# Redesigning a minibinder for a ferric uptake regulator

The starting design was an 84-residue helical minibinder set against the ferric uptake regulation protein of an Acidobacteriota bacterium. All structures and binding effects described here were computed, not observed.

Target sequence: MHPPLATSLKVPPAGEENAQFRALLRRDGLRMTPERSIILEEIFKVEGHFQPDDLLVRFRTNGVRISRATIYRTLDLLVSCGLVRREIFTGGVHYERAHDVEGHAHHDHLVCISCSAIFEFHNSEIERLQEVVCREFDFEPHSHSHQISGLCAGCRQRAAAV

Starting design: MKVENYTPDELEEYEFLLRLIKKLPSLFSKEEIERIFEKNGFTLEDIPYLTKEEIDKIIDDISDLHFDYWEEVYFEIMSDEENQ

Here is the predicted structure of the unmutated complex.
């Protein structure tokens, strides 16, 4: 129940995303089950990257029963329909919405190898240099994923104090 | 309820459970899995008769035994499906 009805909270996924997912499910002979709907809604509340077990914990804390396997399979379906991207980082597989609520693509990350924190970045100079490299090889780029692994500021500070 | 009457969604869950049990000697002992079935009121012989909700609960309990390996097991199972 949400008694404050002013204008304060992010809205759930737009109807177009729901329709996109339903179209994939129908193509595969599957249904929009309550579990799949709940998972879709939850991923649109999460900013940045998450792991499937982040969703599992949120659901268990709220008394929602969705199996771990169902979460993984639903994320696979969402990747297939383009609503979610899958990335492999140190520490495992991570997911994020393919676009933020403003429609911006997400694909560049810093990863702390000590605490597993992930920082999203976008830098137009890096994008431009990637284009230069592609031209040097007469290469047609279709996508990229950029990950820089290292230590975050907090972990660097802890390491300096020891 | 019998497996020949499963919906596509129920069949996916059933087949995933079978693959999970088959994959697991390196991660889970047979005794651990049998205890999980007994905790839920079943034996391994009951598998073809389980509902989706019962299968889901058993899968969750299995995944909780060795939480750190679940993701690797999941993607190995899903990779084997693509190669079949």
């Amino acid at each position: 129940m949400h008694p404050p009805l002013a204008t304060s909270l992010k809205v759930p996924p737009a109807g177009e995303e729901n329709a996109q997912f339903r179209a994939l499910l129908r193509r595969d002979g599957l249904r929009m089950t309550p579990e799949r709907s709940i998972i879709l809604e939850e991923i649109f509340k999460v900013e940045g990257h998450f792991q499937p077990d982040d969703l599992l914990v949120r659901f268990r804390t709220n008394g929602v029963r969705i199996s771990r396997a169902t979460i993984y399979r639903t994320l696979d379906l969402l990747v297939s329909c383009g609503l979610v991207r899958r990335e492999i980082f140190t520490g495992g597989v991570h997911y994020e919405r393919a676009h933020d609520v403003e429609g911006h693509a997400h694909h560049d990350h810093l990863v702390c190898i000590s605490c597993s924190a992930i920082f999203e970045f976008h830098n137009s100079e890096i994008e431009r240099l990637q284009e230069v490299v592609c031209r040097e090889f007469d290469f047609e780029p279709h996508s990229h994923s950029h990950q820089i692994s290292g230590l975050c500021a907090g972990c660097r500070q802890r390491a300096a104090a020891v | 309820m019998k497996v020949e009457n499963y919906t596509p969604d129920e069949l996916e869950e059933y087949e995933f459970l079978l693959r999970l049990i088959k994959k697991l000697p390196s991660l889970f002992s047979k005794e651990e899995i049998e205890r999980i079935f007994e905790k839920n009121g079943f034996t391994l012989e009951d598998i073809p008769y389980l509902t989706k909700e019962e299968i889901d609960k058993i899968i969750d309990d299995i995944s909780d035994l060795h939480f750190d390996y679940w993701e690797e097991v999941y993607f190995e199972i899903m990779s084997d499906e693509e190669n079949q």

The binder's first helix offered Asp9, Glu12 and Glu13 to the target's Arg36 and Arg73, while its fourth paired Asp60 and Asp64 with the target's Arg60. On its fifth helix, Trp70, Glu71, Tyr74 and Phe75 gathered around the target's Tyr72. All changes below are to the binder.

## Design 1: Phe16Ile, Leu20Ala, Ile21Val

Computationally, the binder carrying these changes bound far better than the start. All three shrank side chains in the first helix. Only Phe16 had touched the target, at Ala69, and none of the replacements made steady contact.

The helix may have settled differently: Asp9 now packed against the target's Arg36, and Glu13 traded its salt bridge with Arg73 for a hydrogen bond to Thr70. Binder Asp60 lost contacts with the target's Ser67 and Arg68 backbone. The changes were carried forward together.

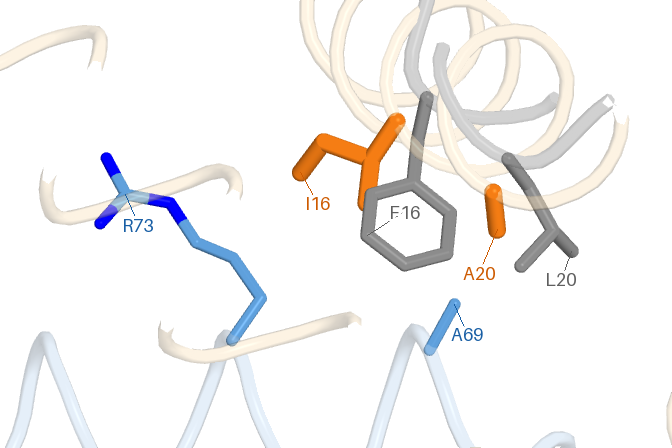
Phe16Ile and Leu20Ala near the target's Ala69 and Arg73, with old side chains gray, new ones orange and target residues blue. Only one of the repeated predictions is pictured each time, with dashes for its possible hydrogen bonds; only those that persist from model to model count as bonds in the text.

## Design 2: Glu13Arg, Asp64Asn, Glu71Asp

Given these changes, the binder was predicted to bind far worse than the best design so far. No reliable pose emerged. Arg13 brought positive charge toward an arginine-rich surface, and Asn64 lacked the charge that had paired with the target's Arg60 and Arg68. The shorter Asp71 may have struggled to reach Tyr72 and the Val93 backbone, the target's hydrogen-bond partners for Glu71.

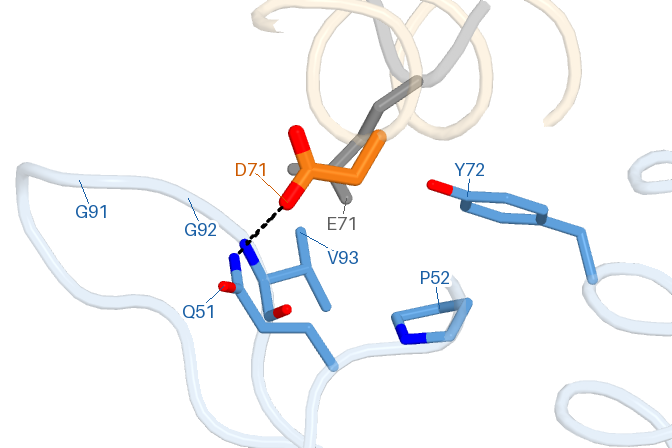
Glu71Asp beside the target's Pro52, Tyr72 and Val93.

## Design 3: Asp56Met, Tyr74Glu

With this pair, predicted affinity fell sharply. The binder's placement became uncertain. Asp56, on the fourth helix, had rested against the target's Ser67, while Tyr74 had packed on Tyr72 and hydrogen-bonded to Asp76. Glutamate removed that ring and probably set one negative charge against another.

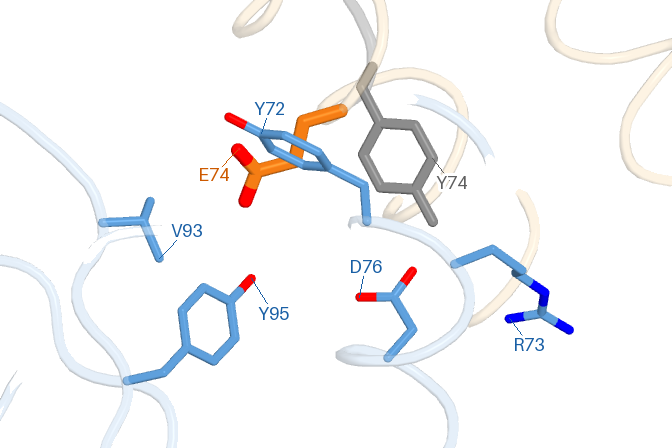
Tyr74Glu, laid onto the earlier pose, near the target's Tyr72 and Asp76.

## Design 4: Asp9Glu, Asp64Thr, Tyr74Leu

Adding these changes was expected to make binding much weaker. The model found no convincing complex. Asp9 had formed salt bridges with the target's Arg31 and Arg36 and a hydrogen bond to the Arg31 backbone, a fit that a longer acid might upset. Thr64 gave up its predecessor's charge, and Leu74 had no hydroxyl for the target's Asp76.

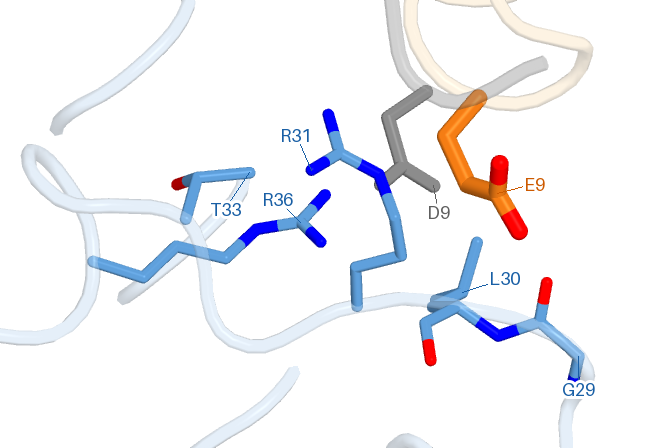
Asp9Glu, laid onto the earlier pose, near the target's Leu30, Arg31 and Arg36.

## Design 5: Asp60Gln, Glu71Leu

In the model, this variant looked like a far worse binder than the best design so far. It had no dependable pose. Neutral Gln60 could not replace Asp60's salt bridges to the target's Arg60 and Arg68. Leu71 might still have packed against the target's Tyr72 and Val93, but its side chain could not hydrogen-bond to either.

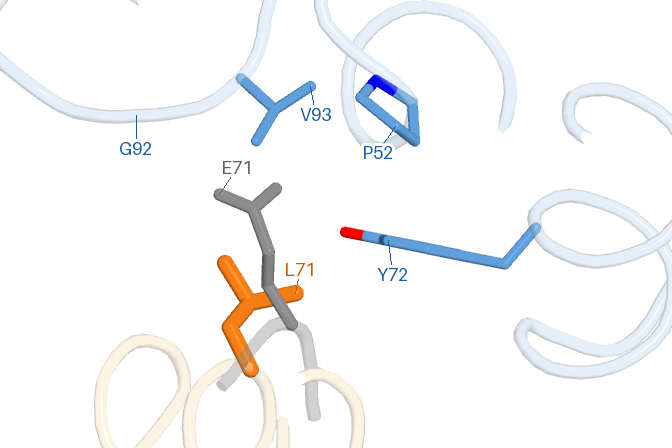
Glu71Leu, laid onto the earlier pose, beside the target's Tyr72 and Val93.

## Design 6: Glu13Gln, Tyr74Glu

For predicted binding, this pair was very harmful. The docking was unresolved. Glutamine could in principle have kept Glu13's hydrogen bond to the target's Thr70, so suspicion fell on placing an acid beside the target's Asp76, as in design 3. Tyr74Glu was never tested alone, however.

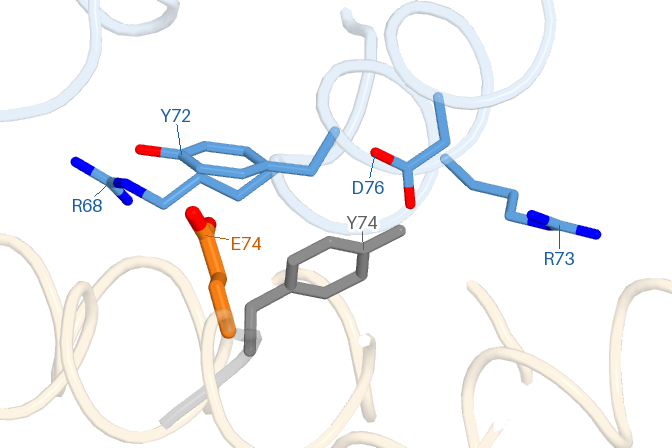
Tyr74Glu, laid onto the earlier pose, among the target's Tyr72, Arg73 and Asp76.

## Design 7: Asp9Lys, Leu17Lys, Glu71Asn

The binder carrying these changes compared very unfavorably with the best design so far in computed binding. No trustworthy pose remained. Lys9 reversed the charge facing the target's Arg31 and Arg36, and Lys17 replaced a hydrophobic contact with Ala69. Asn71, shorter and neutral, may have missed the hydrogen bonds that glutamate made.

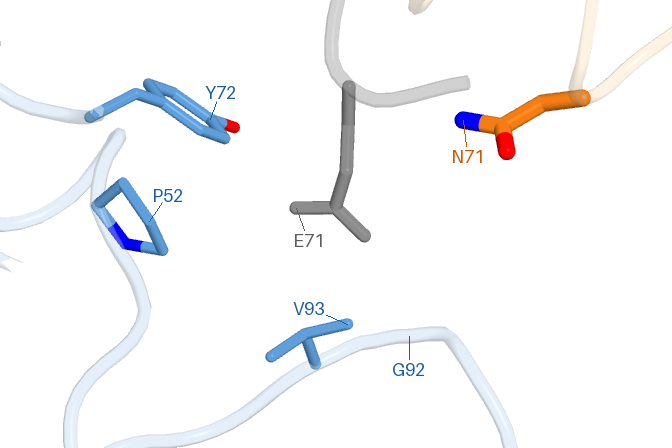
Glu71Asn, laid onto the earlier pose, near the target's Tyr72 and Val93.

## Design 8: Asp56Glu, Phe67Pro

Given these changes, the binder was predicted to bind better. Glu56 kept the packing against the target's Ser67 and added a hydrogen bond, plausibly thanks to its extra reach. The binder's Phe67, in a loop, no longer had a steady target contact by this stage, and neither did Pro67, though proline may have stiffened the loop. Either could have helped, and both were carried forward.

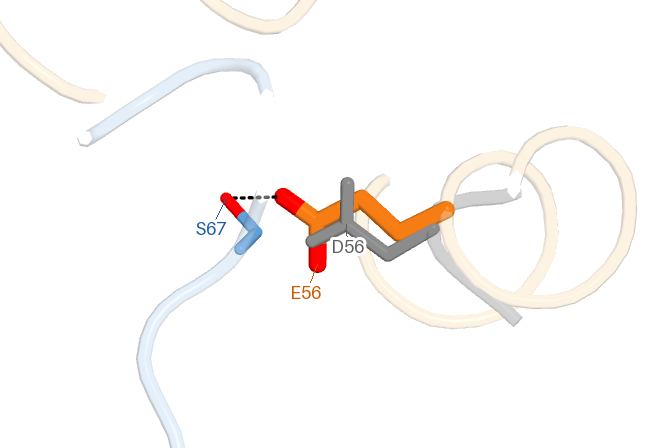
Asp56Glu next to the target's Ser67.

## Design 9: Glu13Ile, Phe28Met, Arg35Glu

With these changes, predicted affinity dropped far below that of design 8. The complex could not be placed with confidence. Isoleucine could not keep Glu13's hydrogen bond to the target's Thr70. Phe28, in a loop, and Arg35, on the second helix, had made no steady target contact, so any effect of theirs was probably indirect.

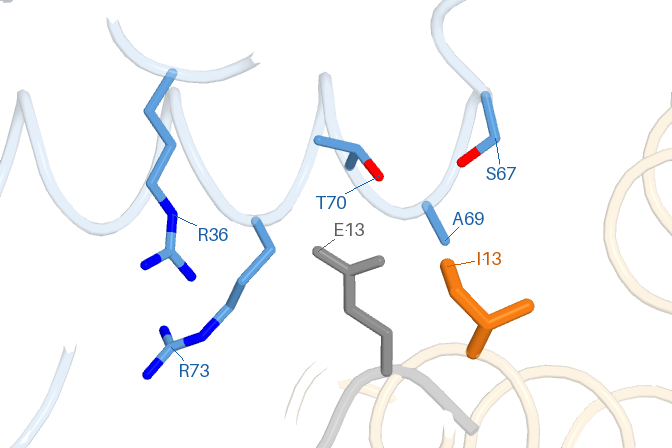
Glu13Ile, laid onto the earlier pose, near the target's Ala69, Thr70 and Arg73.

## Design 10: Glu13Ile, Glu15Leu

Adding this pair was expected to weaken binding greatly. The pose was again uncertain. Glu15 had not steadily touched the target, but together the changes stripped two acids from the first helix, perhaps lessening its attraction to the target's arginines.

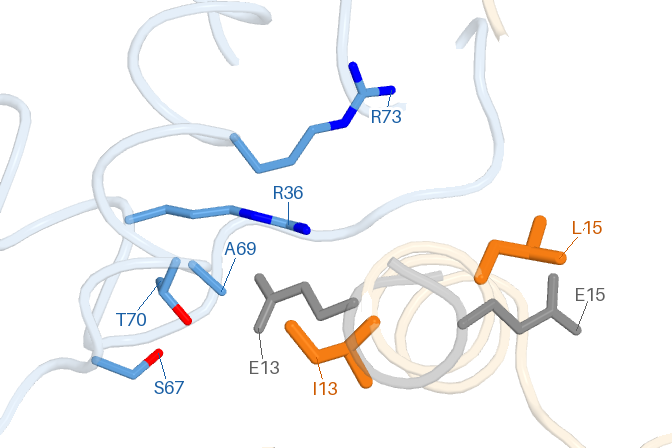
Glu13Ile and Glu15Leu, with the target's Arg36, Thr70 and Arg73.

## Design 11: Met1Pro, Leu24Tyr, Asp80Glu

This variant looked, computationally, like a much poorer binder than the best design so far. It yielded no reliable complex, and the contacts did not explain why, since none of these positions had steadily touched the target. A bulky tyrosine in the first helix might have disturbed the binder's own packing.

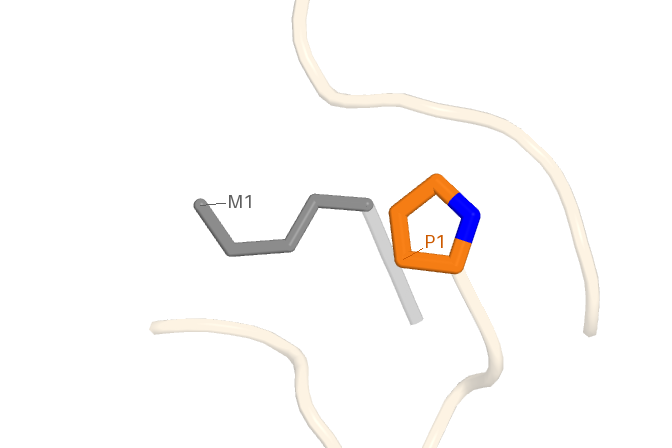
Met1Pro, laid onto the earlier pose, with no target residue close enough to draw.

## Design 12: Glu13Ile, Arg35Glu

For modelled binding, these changes were strongly detrimental. No credible pose appeared. This was design 9 without Phe28Met, so that change was not needed for the loss. It remained unclear whether the cause lay at position 13, facing the target's Thr70, in the charge reversal on the second helix, or in both.

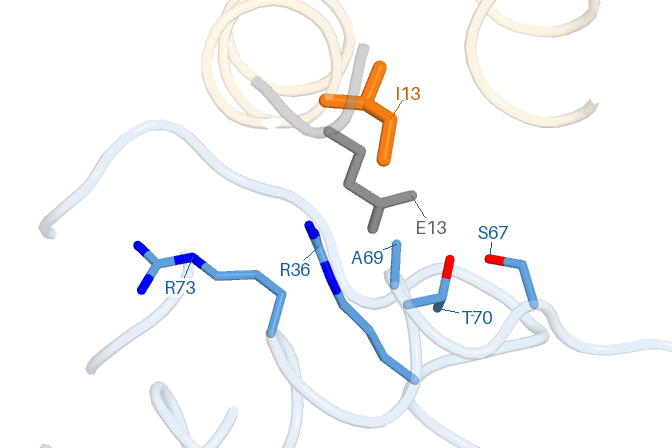
Glu13Ile among the target's Ala69, Thr70 and Arg73.

## Design 13: Asp9Met, Ser63Asp

Computationally, the binder with this pair bound far worse than the best design so far. Its position was poorly defined. Methionine could make neither Asp9's salt bridge to the target's Arg36 nor its hydrogen bond to the Arg31 backbone. Ser63 had packed against the target's Arg68, where aspartate might have seemed a natural partner, but it could not be judged separately.

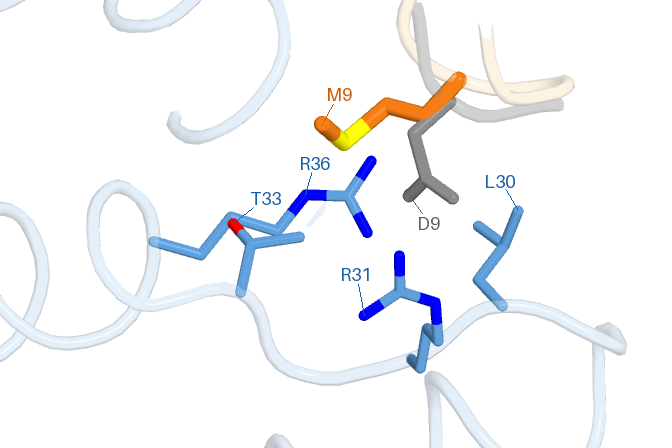
Asp9Met near the target's Leu30, Arg31 and Arg36.

## Design 14: Glu12Asp, Glu56Leu, Asp60Tyr

Given these changes, the binder was expected to bind much worse. The model offered no firm pose. Asp12 shortened the acid that reached the target's Arg73, and Leu56 could not hydrogen-bond to Ser67. Tyr60 put a large neutral ring where aspartate had paired with the target's Arg60 and Arg68.

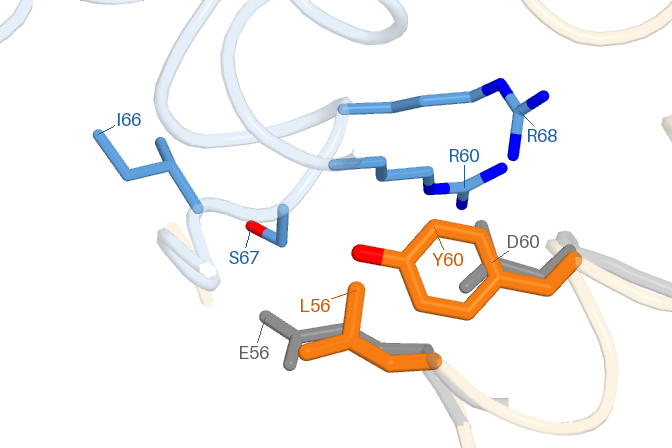
Asp60Tyr and Glu56Leu, laid onto the earlier pose, near the target's Arg60, Ser67 and Arg68.

## Design 15: Glu13Ile, Leu27Val, Leu65Lys

With these changes, predicted affinity rose above that of design 8. Ile13 gave up the target's Thr70 and packed against Ala69 and Arg73, whose long side chain offers a partly hydrophobic surface. Elsewhere, binder Asp9 gained contact with Thr33, Glu12 a salt bridge to Arg36, and Asp60 contact with Ser67.

Val27 and Lys65, on the first and fourth helices, made no steady target contact. Yet Glu13Ile had fared badly with other partners in designs 9, 10 and 12, so its effect apparently depended on its company. All three changes were kept.

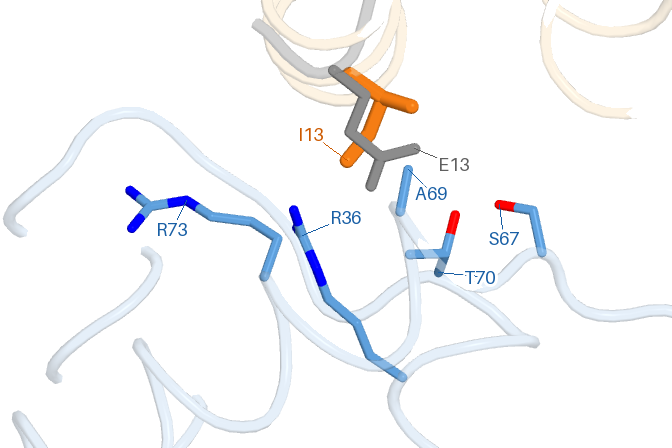
Glu13Ile with the target's Arg36, Ala69, Thr70 and Arg73.

## What this target wants

Design 15 was the best overall, with a confidently modelled interface and far better predicted binding than the start. It combined the changes from designs 1, 8 and 15.

Final design: MKVENYTPDELEIYEILLRAVKKLPSVFSKEEIERIFEKNGFTLEDIPYLTKEEIEKIIDDISDKHPDYWEEVYFEIMSDEENQ

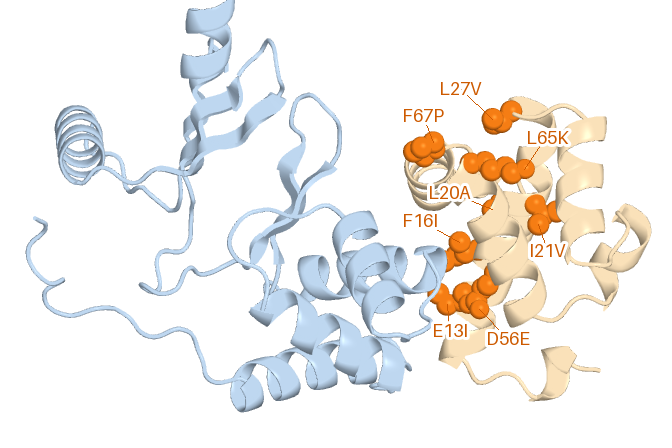
The final complex, with the target pale blue, the binder pale orange and side chains that differ from the start as orange spheres.

The predictions favor acids facing the target's arginines: binder Asp9 for Arg31 and Arg36, Glu12 for Arg36 and Arg73, and Asp60 and Asp64 for Arg68, with Asp64 also reaching Arg60. Binder Glu56 suits the target's Ser67. Hydrophobic Leu17 covers the target's Ala69, joined by Ile13 in the right setting.

Around the target's Tyr72, they favor the binder's aromatic Trp70, Tyr74 and Phe75, although positions 70 and 75 were never varied. Tyr74 also supplies a hydroxyl for the target's Asp76, and Glu71 reaches the backbone of its Val93.

They disfavor neutralizing or reversing the acids at binder positions 9, 60 and 64, shortening Glu71, or putting an acid at position 74. Because changes always came in groups, these are patterns rather than verdicts on single residues. Positions away from the target deserve care too, as design 11 lost predicted binding without changing any contact residue.